# Side-chain swaps in a minibinder against a Flavobacterium CheY-like domain

The binder covers an acidic helix and a neighbouring loop and helix on its target, a CheY or CheY-like receiver domain from Flavobacterium. All structures and outcomes here come from a structure prediction model, and no binding has been measured.

Target: MSFQSYIKNIFLTDDDSDDCVLFSEALQELFPNEKANLTITNDGVKLMEALKEKVPPAPEVIFLDLNMPRKNGFECIAEIRNTPKYKNIPIIIFSTSSNNDIVDKTYAHGANYYICKPQSYPLLKKTIAFVLSFDLKKLSQQPLRDKFVINMA

Starting binder, 94 residues: VPPVSLEELDEAFAGDLERLRALLGRLREAIRRGRLSREEAAEYRDRLKALAEGIFRIIMSPAMRQKPKEERQPFKNVFFALRRAIEELEERLQ

Backbone model:
Amino acid sequence: MSFQSYIKNIFLTDDDSDDCVLFSEALQELFPNEKANLTITNDGVKLMEALKEKVPPAPEVIFLDLNMPRKNGFECIAEIRNTPKYKNIPIIIFSTSSNNDIVDKTYAHGANYYICKPQSYPLLKKTIAFVLSFDLKKLSQQPLRDKFVINMA
Amino acid sequence: VPPVSLEELDEAFAGDLERLRALLGRLREAIRRGRLSREEAAEYRDRLKALAEGIFRIIMSPAMRQKPKEERQPFKNVFFALRRAIEELEERLQ
């Protein structure tokens, strides 16, 4: 199993440290010898600070939680899409919610894909591997709404 | 002959995470010293994977997500210990 060679920098923003550690572990197990960096931030303010500090180059993908203190995920999407040097960065929502109104709102804000956090570790690994296998065109697009939600179950 | 039985692991999983973590430490030492046959390694790997899924479901449960960090940390520590032991067993089975 491999991810695309163009992916060098992955951002994860999530205020739940357990979710961050589990994501990091899954990524390391899937790609133990890959050169991609994982940058973890714990809220939207820290995400925007990390983008300012590390761009250029932009990360190839941001995995973004919605419910965070100080600056939530919706606010982050809006700010990223309104900042010229960040506006095209792929954003994958990574949330515990399956509420359709929340999903629709993230779509309207310009997120590229939506993942409801998997409830099994093999499914977490499978889902991460799937989205990181996308070529640049597929990762960067906003698909039609019926293809927006990724469910590997 | 493994120094930690599957029954001991199951019992510790059911009631005592500190004991489970200690048993995993002993098991990993036995793996590094080559004390498991190939058949035992496969059996232990499969059992540890099942235990790791049990811990993962607890970590991801709504009830656990509402608890303070210090109540959640022991489950995360055990999950990591399980993942490390599984990885070592898989390496020996290659």

On the target, D16, D18, D19, E25 and E29 supply negative charge, while V21, L22 and Y121 offer nonpolar surface. The binder meets them with helices 3 to 5. Each step swaps binder residues in the incumbent, the best design so far, and is compared with it.

## 1. Positions 53 and 65

E to I at position 53, with R to Q at position 65, scores far below the incumbent. Binder E53 hydrogen-bonds to the backbone of target Y121, and R65 forms salt bridges with target D16 and D19. Isoleucine has no polar side chain and glutamine no charge, so either loss could explain why no reliable pose emerges.

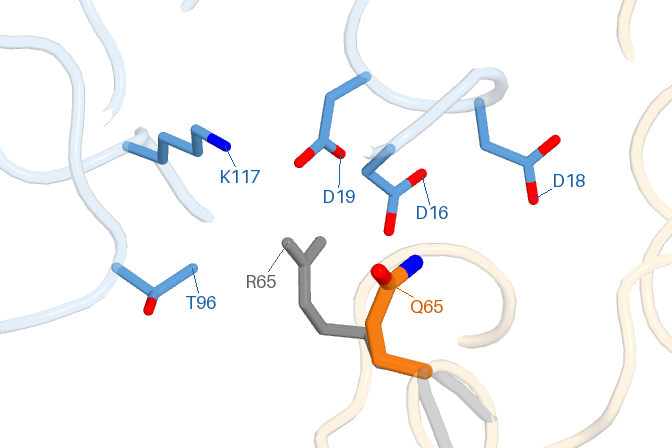
R to Q at position 65 near target D16, D18, D19 and K117, overlaid on the earlier pose, with the old side chain gray, the new one orange and target residues blue. Each close-up shows one of several predicted models, with close polar atoms joined by dashes; a bond that most other predictions lack is treated as absent in the text.

## 2. Position 76

K to N at position 76 scores above the incumbent and is carried forward. On helix 5, a salt bridge to target D18 becomes a hydrogen bond, and binder R72 gains contact with the same aspartate. The shorter side chain may leave R72 more room.

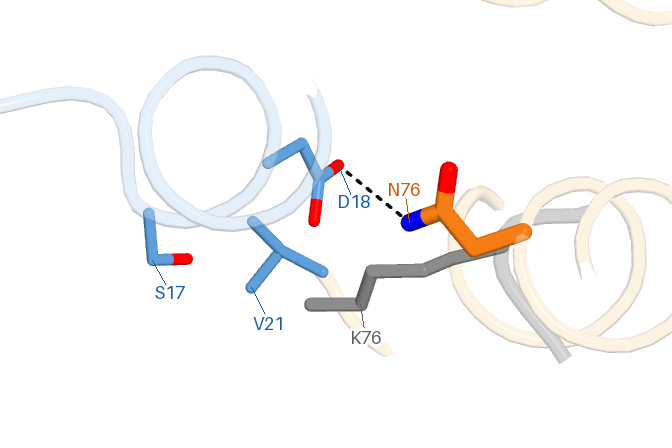
K to N at position 76, beside target S17, D18 and V21.

## 3. Positions 65 and 84

Swapping R to K at both positions 65 and 84 scores level with the incumbent, which stays. Binder K65 preserves the bridges to target D16 and D19, while K84 holds target E25 but loses E29. Keeping the positive charges appears sufficient.

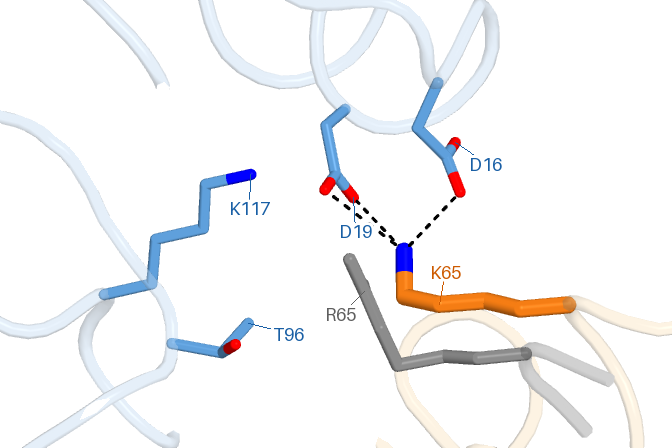
R to K at position 65, beside target D16, D19 and K117.

## 4. Positions 53, 56 and 65

E to N at position 53, F to Y at position 56 and R to K at position 65 together score above the incumbent and are kept. Binder N53 retains the hydrogen bond to target Y121, and K65 retains its salt bridges. Binder Y56 still lies against target L22 and Q119 to Y121, losing L124 but adding a hydrogen bond to the P118 backbone. That hydroxyl bond is a plausible contributor, though no swap is isolated.

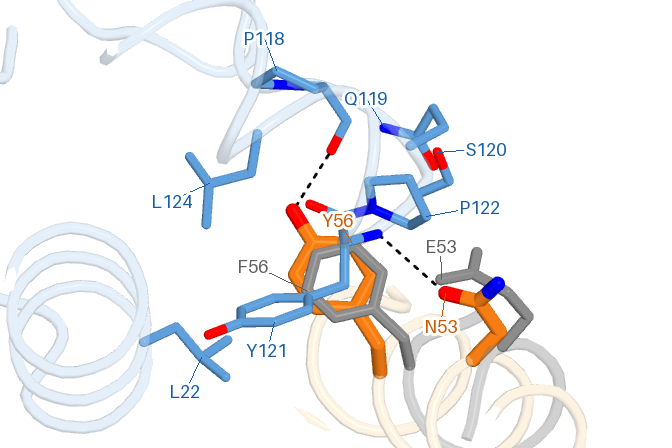
F to Y at position 56 and E to N at position 53, beside target L22, P118 to P122 and L124.

## 5. Positions 60 and 76

With M to K at position 60 and N to K at position 76, the variant scores above the incumbent and replaces it. Binder M60 rested against target D19, L22 and K117; lysine still touches L22 and pairs its charge with D19. The restored K76 bridges to target D18 again. Since asparagine was preferred there in step 2, K60 may drive the gain, but the swaps are not separated.

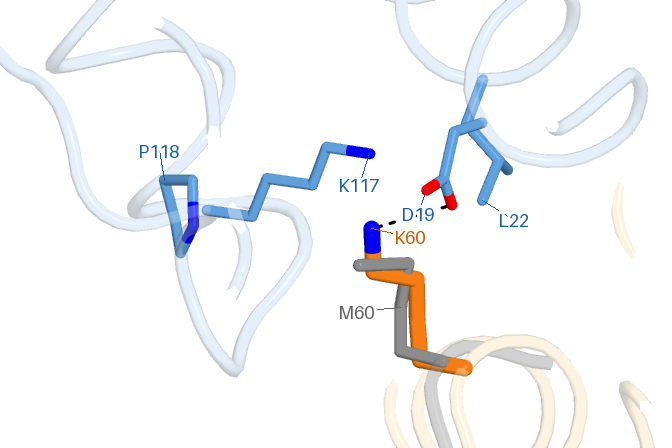
M to K at position 60, beside target D19, L22, K117 and P118.

## 6. Positions 80 and 87

F to L at position 80 plus E to M at position 87 scores above the incumbent, and both swaps carry forward. Binder L80 covers target V21 and E25, as phenylalanine did. Binder M87 reaches target E29, where glutamate made no lasting contact and may have been repelled. The gain comes despite losing the N53 hydrogen bond and the bridge from binder R84 to target E29.

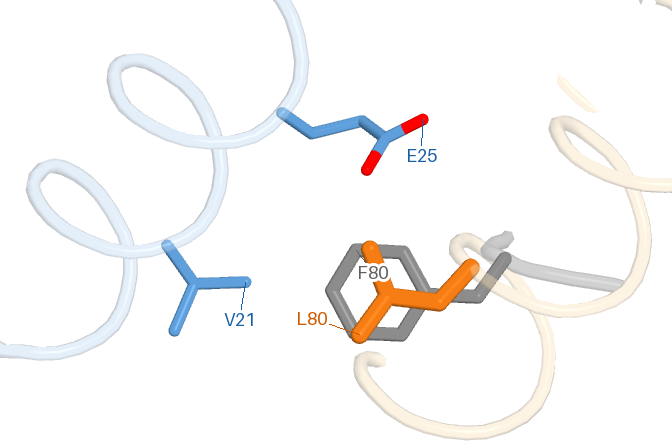
F to L at position 80, beside target V21 and E25.

## 7. Position 28

R to Y at position 28 scores about the same as the incumbent and is dropped. Neither side chain on helix 2 steadily touches the target. Binder R84 loses its bridge to target E25 at no evident cost.

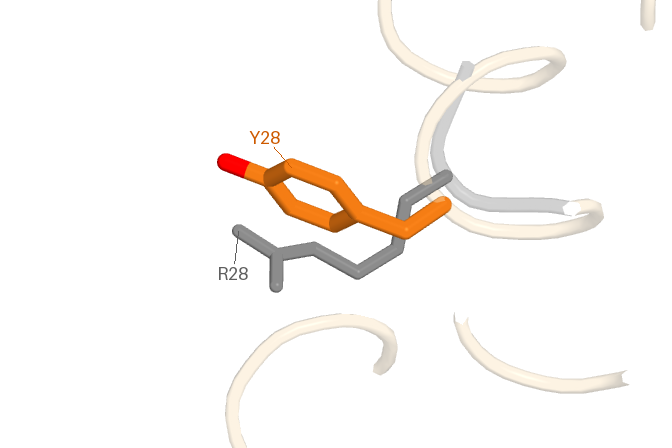
R to Y at position 28, with no target residue close enough to draw.

## 8. Positions 56, 59 and 72

Y to S at position 56, I to H at position 59 and R to N at position 72 score far below the incumbent. The swaps remove the ring against the target loop, the nonpolar contact with target D18 and L22, and a salt bridge to D18. The model cannot place the binder with confidence, and any of these losses could be responsible.

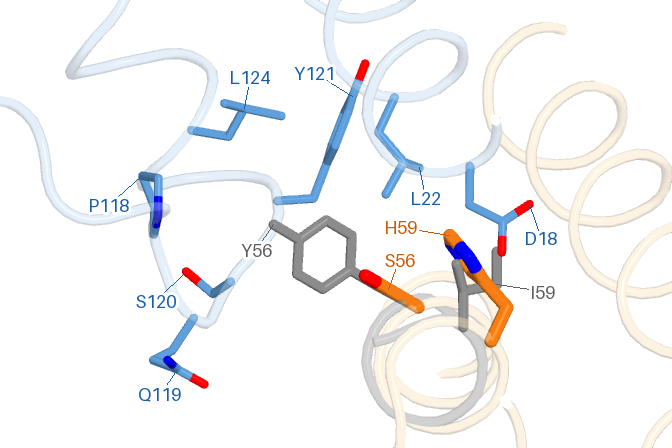
Y to S at position 56 and I to H at position 59, overlaid on the earlier pose near target D18, L22 and P118 to Y121.

## 9. Positions 56, 60 and 80

The combination of Y to Q at position 56, K to R at position 60 and L to M at position 80 scores far below the incumbent. Binder Q56 keeps much of tyrosine's contact, moving the backbone hydrogen bond from target P118 to Q119. Binder R60 still bridges to target D19, and M80 keeps V21 but loses E25. These modest shifts do not explain so large a drop, although the missing ring may matter.

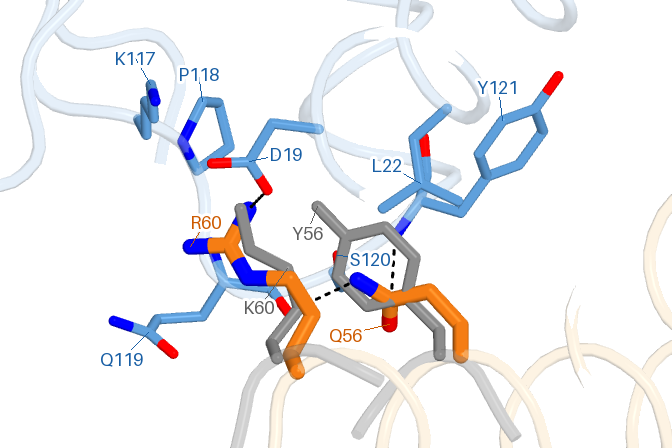
Y to Q at position 56 and K to R at position 60, beside target D19, L22 and K117 to Y121.

## 10. Positions 56 and 79

Y to N at position 56 with F to Y at position 79 scores far below the incumbent. Both original rings lie against target L22 and Y121, and the variant has no dependable pose. Losing one ring, or adding a hydroxyl to the other, may disrupt this nonpolar cluster.

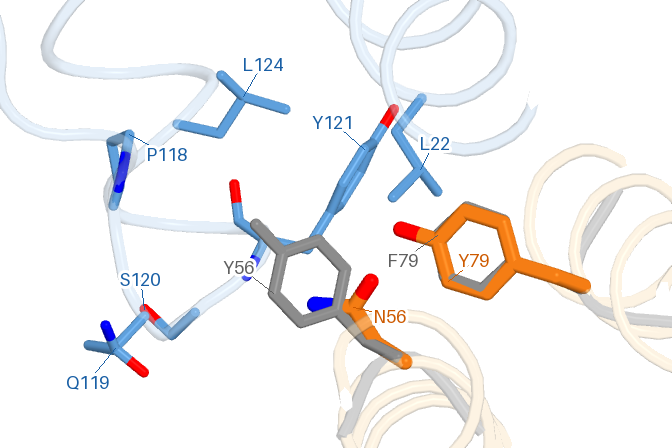
Y to N at position 56 and F to Y at position 79, overlaid on the earlier pose near target L22, Y121 and L124.

## 11. Positions 15 and 33

G to E at position 15 and R to A at position 33 score on a par with the incumbent, which remains. These sites, in a loop and helix 2, make no sustained target contact before or after.

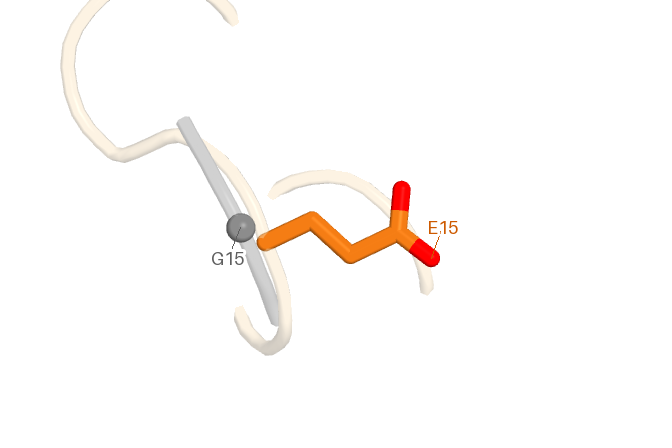
G to E at position 15, with no target residue nearby.

## 12. Positions 83 and 87

R to Q at position 83, paired with M to I at position 87, scores below the incumbent. Binder Q83 still touches target E25 and Y121 but loses the salt bridge to E29, while I87 keeps methionine's contact with E29. The bridge may be worth more than relief from the like charge of target K125.

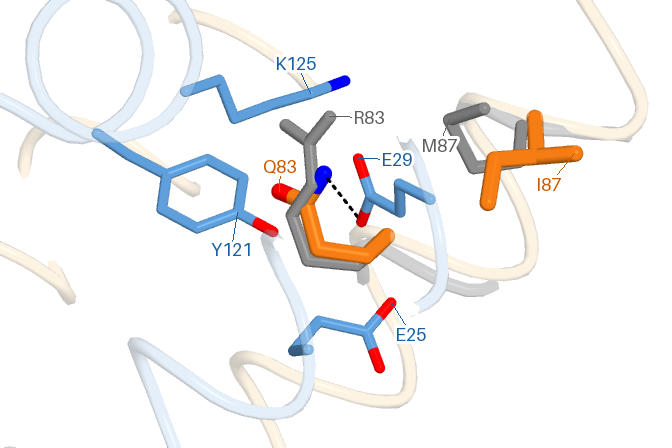
R to Q at position 83 and M to I at position 87, beside target E25, E29, Y121 and K125.

## 13. Positions 60, 72 and 83

After K to E at position 60, R to K at position 72 and R to Y at position 83, the design scores far below the incumbent. The original residues bridge to target D19, D18 and E29, respectively. No convincing pose remains, plausibly because binder E60 would repel D19 and Y83 offers E29 no charge.

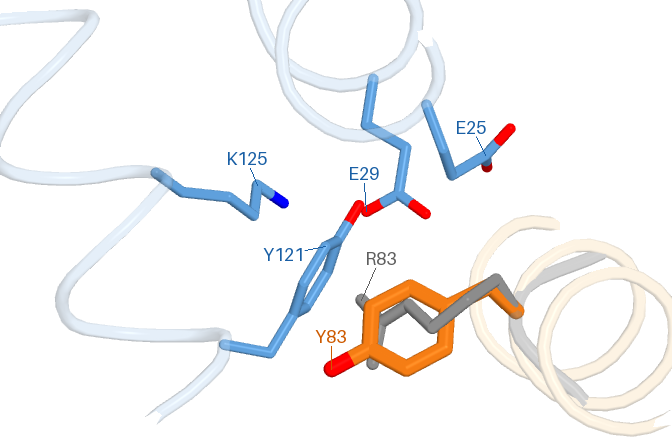
R to Y at position 83, overlaid on the earlier pose near target E25, E29, Y121 and K125.

## 14. Positions 56 and 59

Y to L at position 56 and I to H at position 59 score far below the incumbent. Leucine lacks the ring and hydroxyl that engage the target loop, and histidine is a more polar partner for target L22. The pose is uncertain even with binder R72 intact, so the helix 3 swaps alone suffice for a large drop.

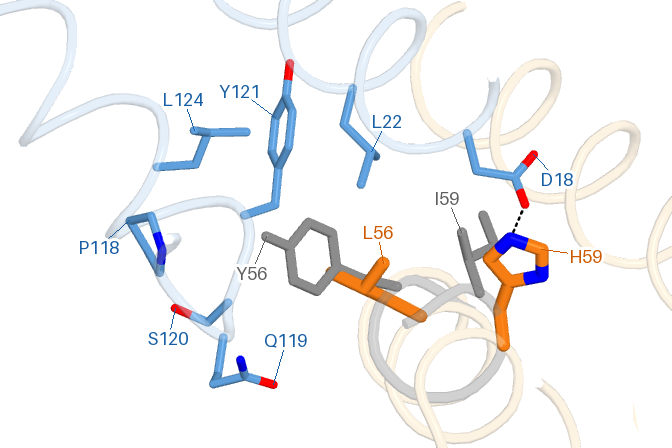
Y to L at position 56 and I to H at position 59, near target D18, L22 and P118 to Y121.

## 15. Positions 59 and 70

I to L at position 59 with E to A at position 70 scores even with the incumbent and is not kept. Binder L59 only grazes target D18 and L22, and position 70 has no steady contact either way. Tight packing at position 59 seems dispensable.

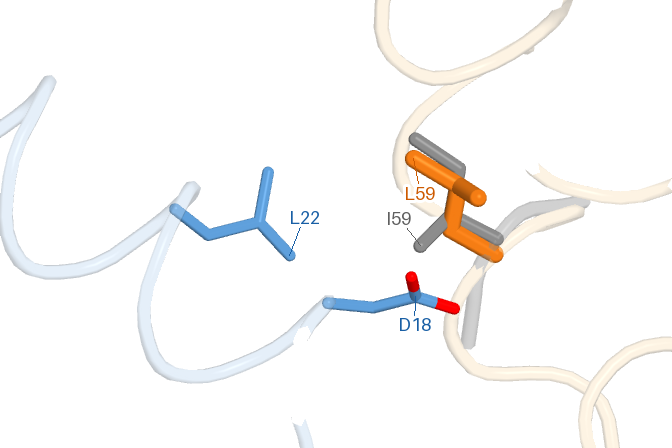
I to L at position 59, beside target D18 and L22.

## 16. Position 57

R to K at position 57 scores much like the incumbent, which stands. Although on helix 3, neither side chain holds a contact with the target.

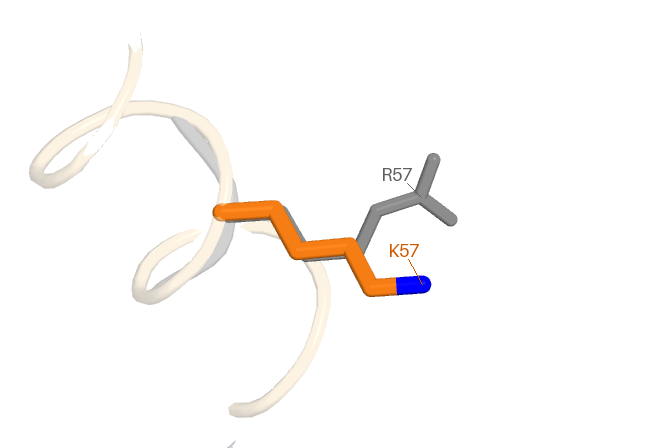
R to K at position 57, with no target residue in range.

## 17. Positions 76 and 83

K to R at position 76 and R to H at position 83 score far below the incumbent. Binder R76 keeps lysine's links to target S17, D18 and V21. Binder H83, shorter and mostly neutral, touches target E29 and Y121 but loses E25 and the E29 salt bridge. That loss is the likelier cause, though it is not tested alone.

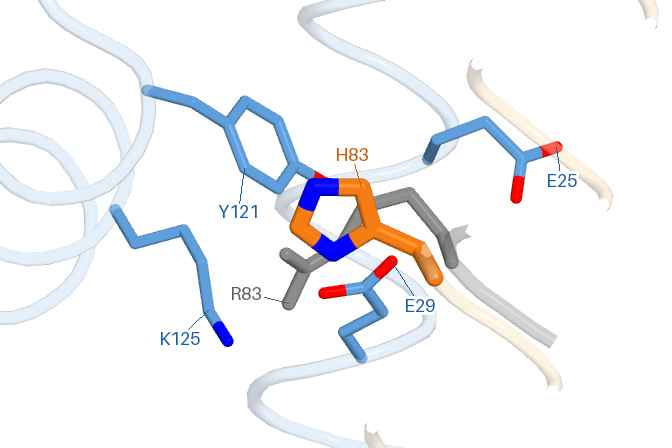
R to H at position 83, beside target E25, E29, Y121 and K125.

## The resulting design and the target's preferences

The design from step 6 is the best overall and scores far above the start, with a confidently predicted interface. It differs from the start by N53, Y56, K60, K65, L80 and M87.

Final binder: VPPVSLEELDEAFAGDLERLRALLGRLREAIRRGRLSREEAAEYRDRLKALANGIYRIIKSPAMKQKPKEERQPFKNVFLALRRAIMELEERLQ

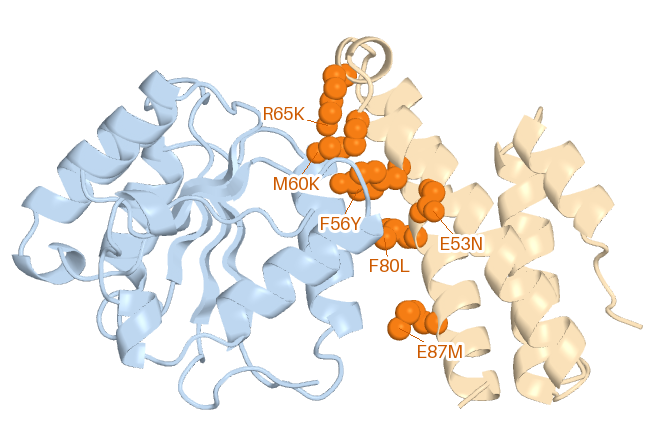
The final complex, with the target pale blue, the binder pale orange and side chains that differ from the start as orange spheres.

The predictions favor an aromatic centre flanked by positive charge. Binder Y56 and F79 cover target L22 and Y121, with the tyrosine also bonding to the P118 backbone. Nonpolar side chains at binder positions 59, 80 and 87 suit target L22, V21 and E29, respectively. Binder K60, K65, R72 and K76 meet the cluster of target D16, D18 and D19, though asparagine also serves at position 76. Binder R83 pairs with target E29, while the bridge from R84 to target E25 appears less important.

The predictions disfavor designs that lose the ring at position 56, replace R83, put histidine at position 59, or remove or reverse the charges facing target D19. Each of these changes comes with other swaps, so its individual cost remains an inference. Swaps confined to positions without target contact make little predicted difference.